The target was a cupin type-2 domain-containing protein from the Parcubacteria group, possibly a single domain of it.

Target sequence: MNIVKTKINHTDARGFIKDILTGVPVDAITLVTFTKGAVRGNHYHNQTVQHDYIVKGSMICRQQKEKGGSIDEAILVAGDVVTHPAGTRHAFKALEEAEMLSCTHGPRQGENFESDVVRLTGEEKLID

Starting minibinder sequence: SFDEEFLEFFANFMRRYAEFRARRRRNGPNSTEEEDAQEEQYAQQARVLSRLYAEYQRERRRRRRGGGSQQQ

Predicted complex (target, then binder):
């Protein structure tokens, strides 16, 4: 699982500056919130690459590169960026109240966006 | 319940972390950059889960005290 630990670039009396994502294309940024125990995802995208920056809290993240493949699991914490390449199954379960910024490169809205998402059902779900 | 799922997840994580450290000890002093990074990641995750476990225990104690306060 590709997880980057973001680092503060500069700190002074005014506060700090931190790069979250660099050198990657982004078409949309979506704020996603979780109540404790909430499950999101259980899907993959045909074309979209998704980078999720954890703003606060913590969550279980599971990834599977392909149907029937091995399931990779990690705990995401504030300051982490996880990347889900196109075709990678992914799901999240919040361990506490949490927030993430979902930064996507791919179809943004309309029929192409809706058809880009493939939901996992039944035994194919990564987190219940 | 979420509490039961959390406790099972926590126990399984701590077991995997202990096994990782045991394997590193058996393999001797030749650490790799990848193993060092993996241990650092485990350590960070362990700190987060330990905090959440402490919160769970405090909340459980609060519920027990609330349930037993009628005797005073």
């Amino acid at each position: 699982m590709n997880i980057v630990k973001t680092k503060i670039n500069h700190t002074d009396a005014r506060g700090f500056i931190k790069d979250i994502l660099t050198g990657v294309p982004v078409d949309a940024i979506t704020l996603v919130t979780f109540t404790k125990g909430a499950v999101r995802g259980n899907h993959y995208h045909n074309q979209t690459v998704q980078h999720d920056y954890i703003v606060k809290g913590s969550m279980i993240c599971r990834q599977q590169k392909e149907k029937g493949g091995s399931i990779d699991e990690a705990i995401l914490v504030a300051g982490d960026v996880v990347t889900h390449p196109a075709g990678t199954r992914h799901a999240f379960k919040a361990l506490e109240e949490a927030e993430m910024l979902s930064c996507t490169h791919g179809p943004r809205q309309g029929e192409n966006f809706e058809s880009d998402v493939v939901r996992l059902t039944g035994e194919e779900k990564l987190i219940d | 319940s979420f509490d039961e799922e959390f406790l099972e997840f926590f126990a399984n994580f701590m077991r995997r972390y202990a096994e990782f450290r045991a394997r590193r000890r058996r393999n001797g002093p030749n650490s790799t950059e990848e193993e060092d990074a993996q241990e650092e990641q485990y350590a960070q995750q362990a700190r987060v889960l330990s905090r959440l476990y402490a919160e769970y225990q405090r909340e459980r104690r609060r519920r027990r005290r609330g349930g037993g306060s009628q005797q005073q």

All structures and effects on binding here were computed from predicted models of the interface, not measured.

## Round 1: Q44W

Q44W, in the binder's second helix, was predicted to diminish binding. Q44 had hydrogen-bonded to target K5 and packed against K5 and V77. The variant could not be placed on the target with confidence, perhaps because tryptophan was too bulky for this spot. The starting design was kept.

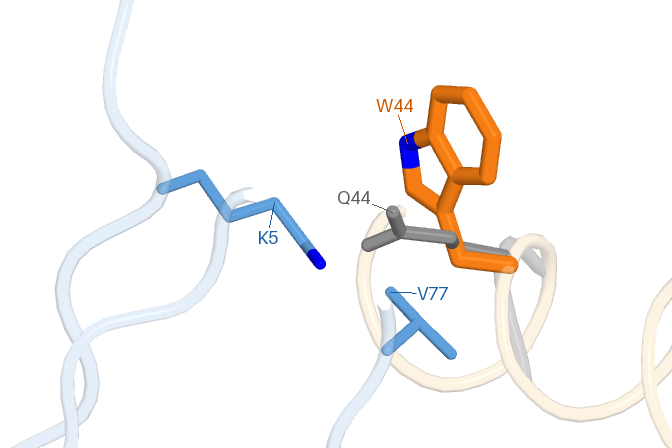
Q44W beside target K5 and V77, with the old side chain in gray, the new one in orange and target residues in blue. In every panel, a dashed line is a polar contact in that particular model; the text follows the consensus of the predictions, so the two can differ.

## Round 2: F9I/Q44F

F9I/Q44F left the modelled interface about as good as before and was not adopted. In the first helix, F9 had lain against target I60, E73 and I75, whereas the smaller isoleucine reached only I60. F44 kept target V77 but gave up K5, and binder L49 slipped off target I75. New hydrogen bonds from binder R16 and Q45 to the target backbone at E73 and I75 may have offset these losses.

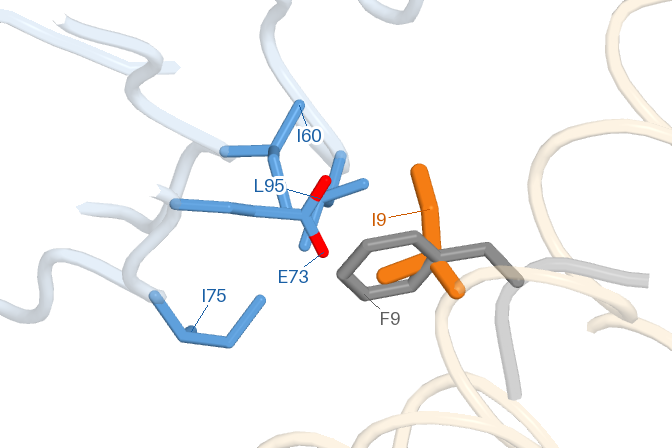
F9I with target I60, E73, I75 and L95.

## Round 3: Q41M

Q41M made no real difference to predicted binding. Q41, in the second helix, had only grazed target I3 and A74, and methionine rested against target K5 instead. That extra packing apparently counted for little, and the starting design stayed in place.

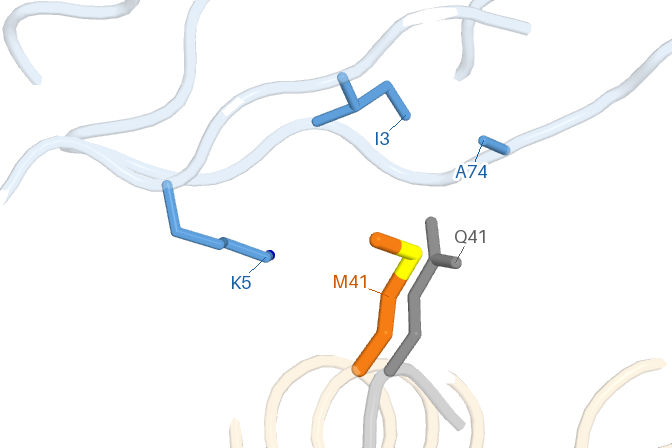
Q41M near target I3, K5 and A74.

## Round 4: D3N/L52N

With D3N/L52N, the modelled interface deteriorated, and the pair was dropped. D3 had made no lasting contact, while L52, in the second helix, had packed against target L95 and E96. No reliable arrangement emerged for the variant. Putting a polar amide against the target's leucine was the likelier cause, though neither edit was tried alone.

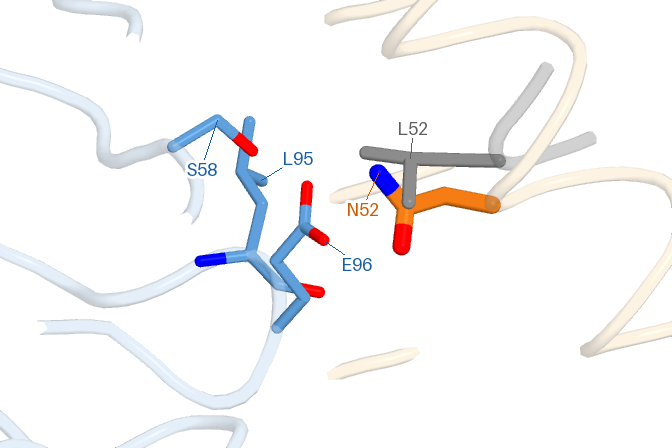
L52N with target S58, L95 and E96.

## Round 5: F6W/Q45F/V48S/R51Y

F6W/Q45F/V48S/R51Y was predicted to diminish binding and was set aside. Binder F6 had brushed target L95, Q45 had packed on I75, V48 had covered V77, and R51 had formed a salt bridge with E96. The variant's position was too uncertain to read contacts from. Serine offered less nonpolar surface and tyrosine lacked arginine's charge, but no single edit could be blamed.

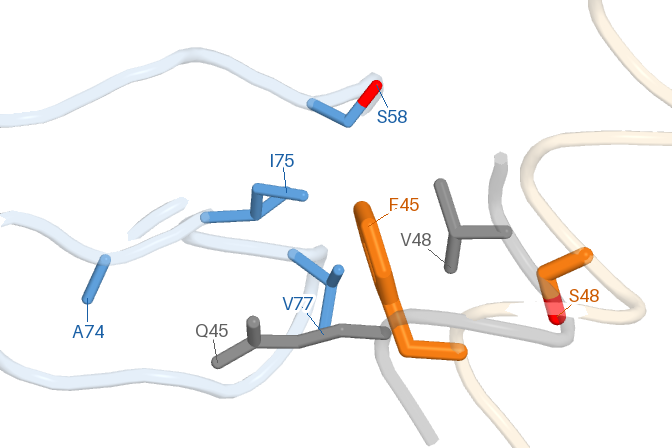
Q45F and V48S, with the variant laid onto the earlier design's pose, near target S58, A74, I75 and V77.

## Round 6: N12R/Q57E

With N12R/Q57E, the modelled interface improved. N12, in the first helix, had made no steady contact. The longer, positive arginine formed a salt bridge with target E73, taking over from binder R16, although it also lay near the like charge of target R62. Binder F9 gained packing on target A74, and Q45 hydrogen-bonded to the backbone of I75. Position 57 stayed off the target, so R12 was the more plausible contributor, without being isolated. Both edits were carried forward in the best design so far.

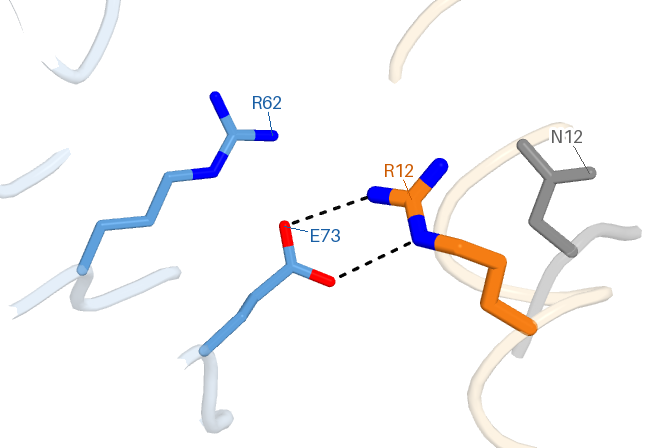
N12R beside target R62 and E73.

## Round 7: Q44E

Q44E was predicted to boost binding greatly, and it joined the best design so far. Q44 had hydrogen-bonded to target K5 and the backbone of A78 while packing on V77. Glutamate, of nearly the same shape, kept V77 and turned the K5 contact into a salt bridge. That charge pairing apparently outweighed the nearby negative charge of target D80 and the lost backbone hydrogen bonds, including the one from binder Q45 to target I75.

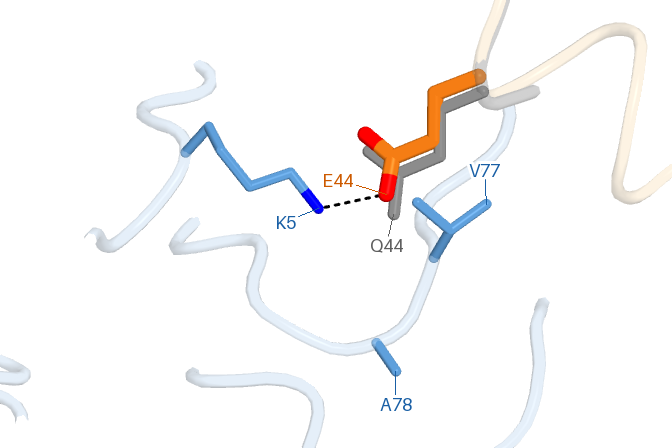
Q44E with target K5, V77 and A78.

## Round 8: L49W/R51A

The modelled interface deteriorated sharply with L49W/R51A, which was discarded. In the second helix, tryptophan kept L49's contact with target I75 and added I60, but alanine could not replace R51's salt bridge to target E96. Binder F9 also shifted from target A74 and I75 toward K93. Despite some new contacts elsewhere, the missing charge pair, crowding of F9 by the large ring, or both may have been responsible.

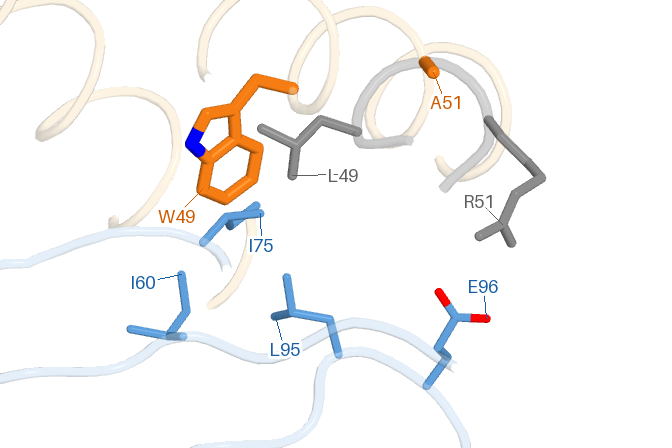
L49W and R51A with target I60, I75, L95 and E96.

## Round 9: E5Q/V48H/R51K/L52N

E5Q/V48H/R51K/L52N was predicted to diminish binding severely and went no further. Binder E5 and R51 had formed salt bridges with target K93 and E96, while V48 had packed on V77, and L52 on L95 and E96. No dependable model of the complex resulted. Neutralizing E5 and making the nonpolar positions polar could each have hurt, but their effects could not be separated.

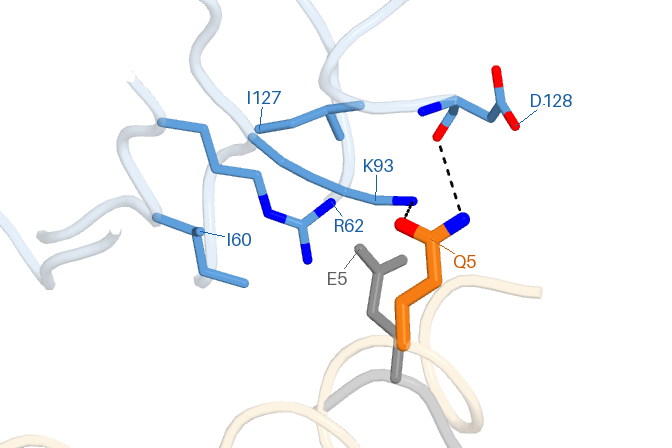
E5Q among target I60, R62, K93, I127 and D128.

## Round 10: Q45N

Shortening a second-helix side chain with Q45N was predicted to diminish binding, so Q45 stayed. Asparagine still packed on target I75, and binder Q41 gained a hydrogen bond to target K5. However, binder E5 and F9 lost packing on target K93 and A74, respectively. These indirect shifts did not clearly explain the result.

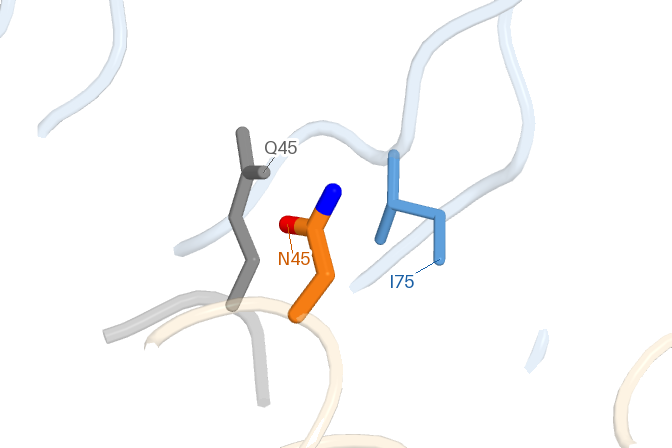
Q45N next to target I75.

## Round 11: R12A/E44D/L52K/E59R

R12A/E44D/L52K/E59R made the modelled interface deteriorate steeply, and none of it was kept. The edits removed the arginine paired with target E73, shortened the acid paired with target K5, and put a charge where leucine had met target L95. Binder E59 had made no steady contact. The variant's placement was unreliable, leaving the cost of each edit unknown.

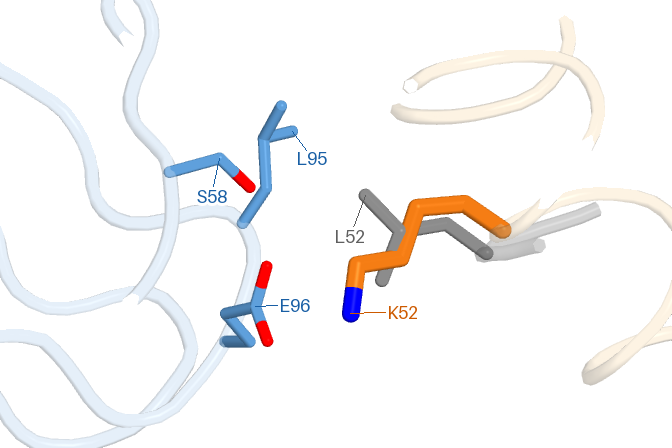
L52K with target S58, L95 and E96.

## Round 12: F9G

F9G was predicted to diminish binding by a wide margin and was not retained. The phenyl ring had spread over target I60, E73, A74 and I75, and glycine held none of them. Binder E5 and L49 also lost packing on target K93 and I75. The ring therefore seemed to anchor this region, although glycine may also have loosened the first helix.

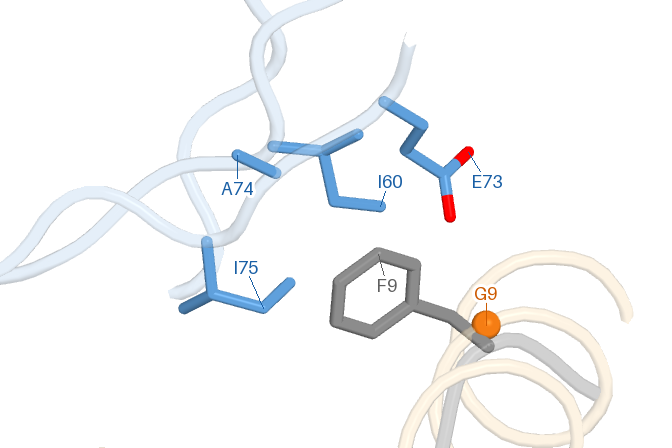
F9G facing target I60, E73, A74 and I75.

## Round 13: E5W/F9M/Q45H/L52M

Under E5W/F9M/Q45H/L52M, the modelled interface deteriorated heavily, and the set was dropped. W5 packed on target I60, K93 and L95 but gave up the K93 salt bridge, and M9 retained only I60. H45 added a hydrogen bond to the backbone of target I75, while M52 preserved leucine's contacts. Binder E44 and V48 both came away from target V77. Together, the gains apparently fell well short of the losses.

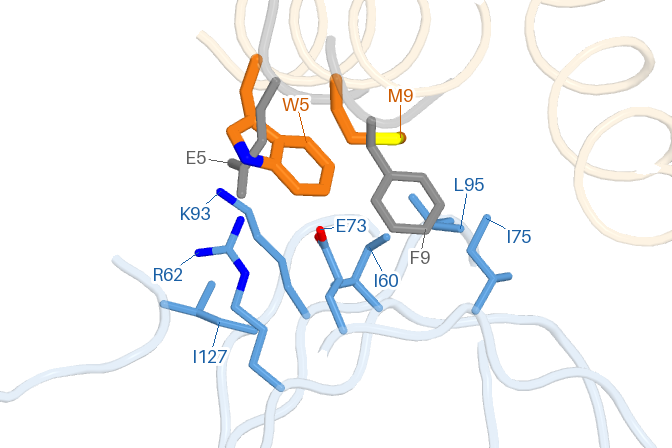
E5W and F9M with target I60, R62, E73, I75, K93, L95 and I127.

## Round 14: E5F

E5F was predicted to diminish binding, so E5 remained in the first helix. Phenylalanine still packed on target K93 and reached I60, but it could not form glutamate's salt bridge with K93. Binder F9 also lost target A74. This suggested that a negative charge served better here than added nonpolar surface.

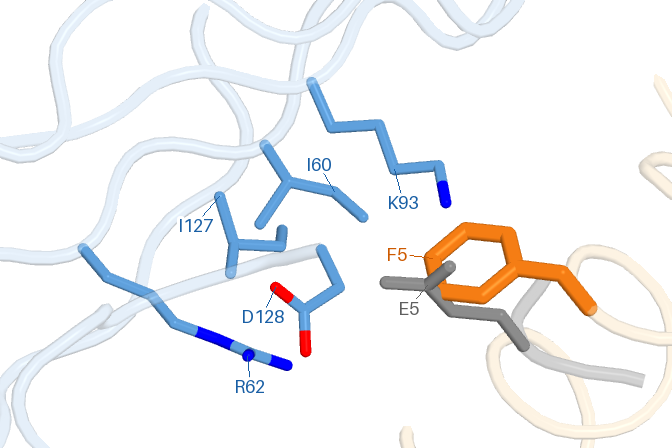
E5F among target I60, R62, K93, I127 and D128.

## Round 15: R12E/E44T

R12E/E44T caused a large deterioration of the modelled interface and was discarded. Reversing the charge at binder position 12 ended the salt bridge with target E73. The short, neutral T44 only skimmed target K5 and V77, and binder E5 and F9 lost some packing too. The broken charge pairs probably drove the decline, in unknown proportions.

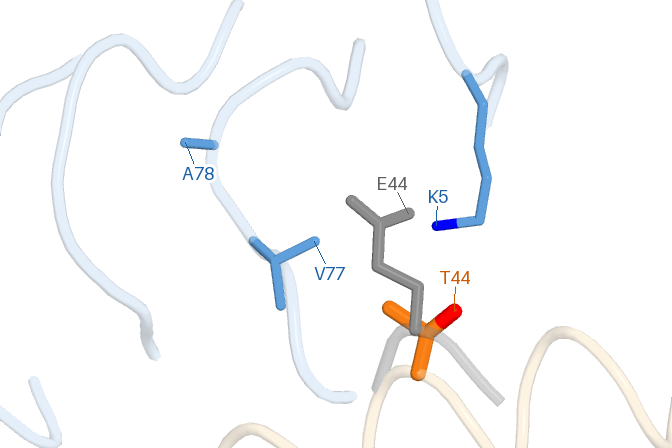
T44 replacing E44 near target K5, V77 and A78.

## Round 16: F9Y

Adding a hydroxyl through F9Y was predicted to diminish binding, and F9 was retained. Tyrosine kept target I60, E73 and I75 and hydrogen-bonded to the I75 backbone, but lost A74. The new bond may not have repaid the cost of fitting a polar group into this largely nonpolar patch.

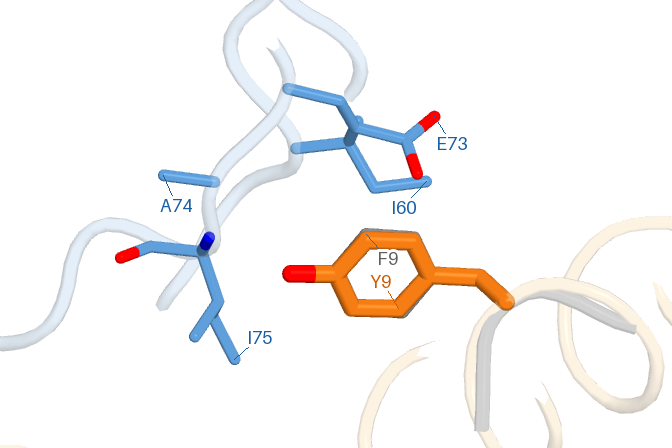
F9Y with target I60, E73, A74 and I75.

## Round 17: F2Q/E5K

With F2Q/E5K, the modelled interface deteriorated drastically, so neither edit was kept. F2, at the start of the first helix, had packed on target K36, G37 and L95, and glutamine traded this for a hydrogen bond to K93. Lysine at binder position 5 lost the salt bridge and had only faint contact with target K93 and D128. Lost packing and charge reversal probably outweighed new contacts from binder F6 to target L95 and from Q45 to the I75 backbone.

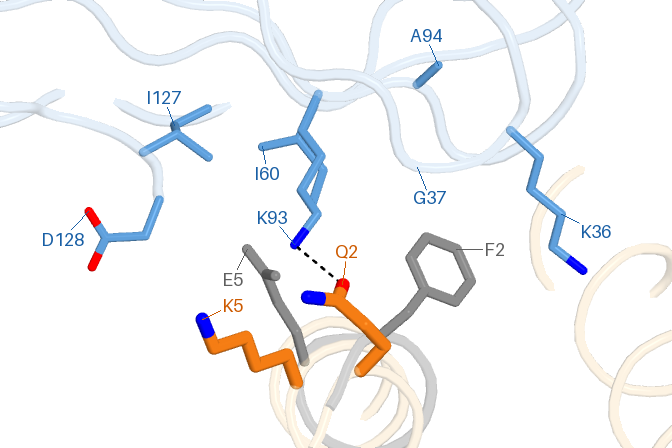
F2Q and E5K near target K36, G37, I60, K93, A94, I127 and D128.

## Round 18: F2L/F10R/Q41M/Q45R

F2L/F10R/Q41M/Q45R was predicted to boost binding and became the best design so far. L2 kept target K36 and G37 and exchanged L95 for K93, while binder F6 took up L95. M41 packed on target I3, and position 10 remained off the target. Where Q45 had simply packed on target I75, arginine added a hydrogen bond to its backbone, packing on V77 and a salt bridge with D80. R45 was an appealing explanation, since D80 also lay near binder E44, but the gain belonged to the whole set.

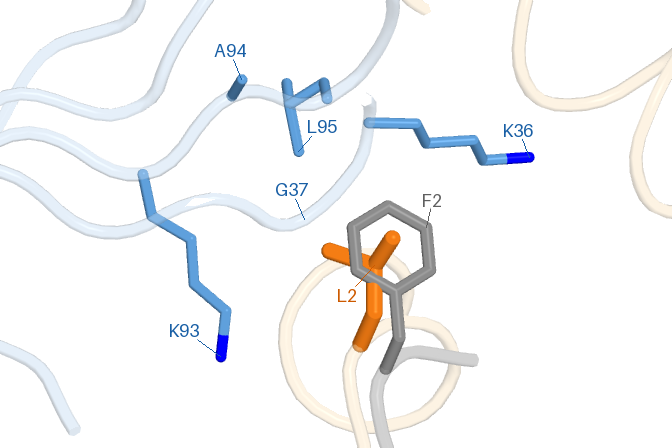
F2L with target K36, G37, K93, A94 and L95.

## Round 19: F9L/E55Q

F9L/E55Q was predicted to diminish binding and was not adopted. Leucine held target I60 and I75 and reached L95, but lost E73 and A74. Binder L2 and F6 lost packing on target K93 and L95, and E5 lost a salt bridge with target R62. Position 55 made no steady contact either way, so losing the ring was the likelier cause.

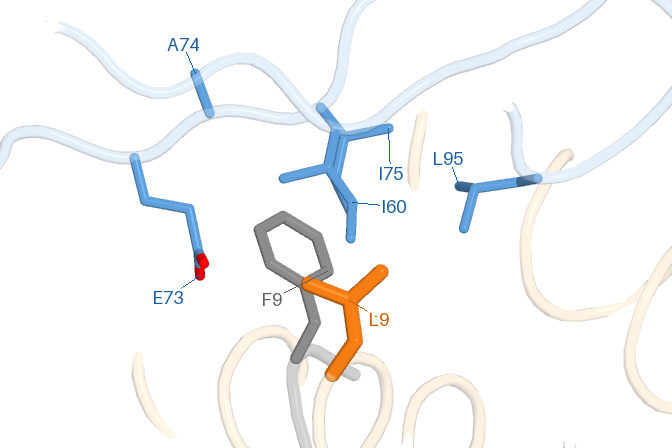
F9L with target I60, E73, A74, I75 and L95.

## What the target wants from a binder

The best design overall came from round 18 and carried F2L/F10R/N12R/Q41M/Q44E/Q45R/Q57E. Its interface was modelled with confidence, and its predicted binding far exceeded that of the starting design.

Final sequence: SLDEEFLEFRARFMRRYAEFRARRRRNGPNSTEEEDAQEEMYAERARVLSRLYAEYERERRRRRRGGGSQQQ

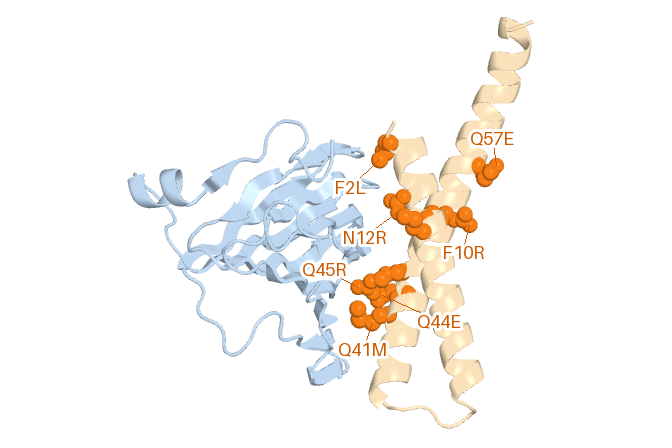
The final complex, with the target in pale blue, the binder in pale orange and side chains that differ from the start as orange spheres.

The predictions favored a nonpolar center, with phenylalanine at binder position 9 covering target I60, A74 and I75. Around it, binder F13 and L49 met target I75, V48 met V77, F6 and L52 met L95, L2 met K36 and G37, and M41 met I3.

They also favored complementary charges around that center. The clearest cases were glutamate at binder position 44 for target K5, and at position 5 for target K93 and R62. Arginines at binder positions 12 and 16 paired with target E73, at 45 with D80, and at 51 with E96, although none was shown to help by an edit on its own.

The predictions argued against glycine or tyrosine at binder position 9, tryptophan at 44, asparagine at 45 and losing the acid at 5. Polar residues at 48 and 52 were also disfavored, but only in combined edits. Extra packing or a new hydrogen bond seldom compensated for a broken salt bridge or a disturbed F9.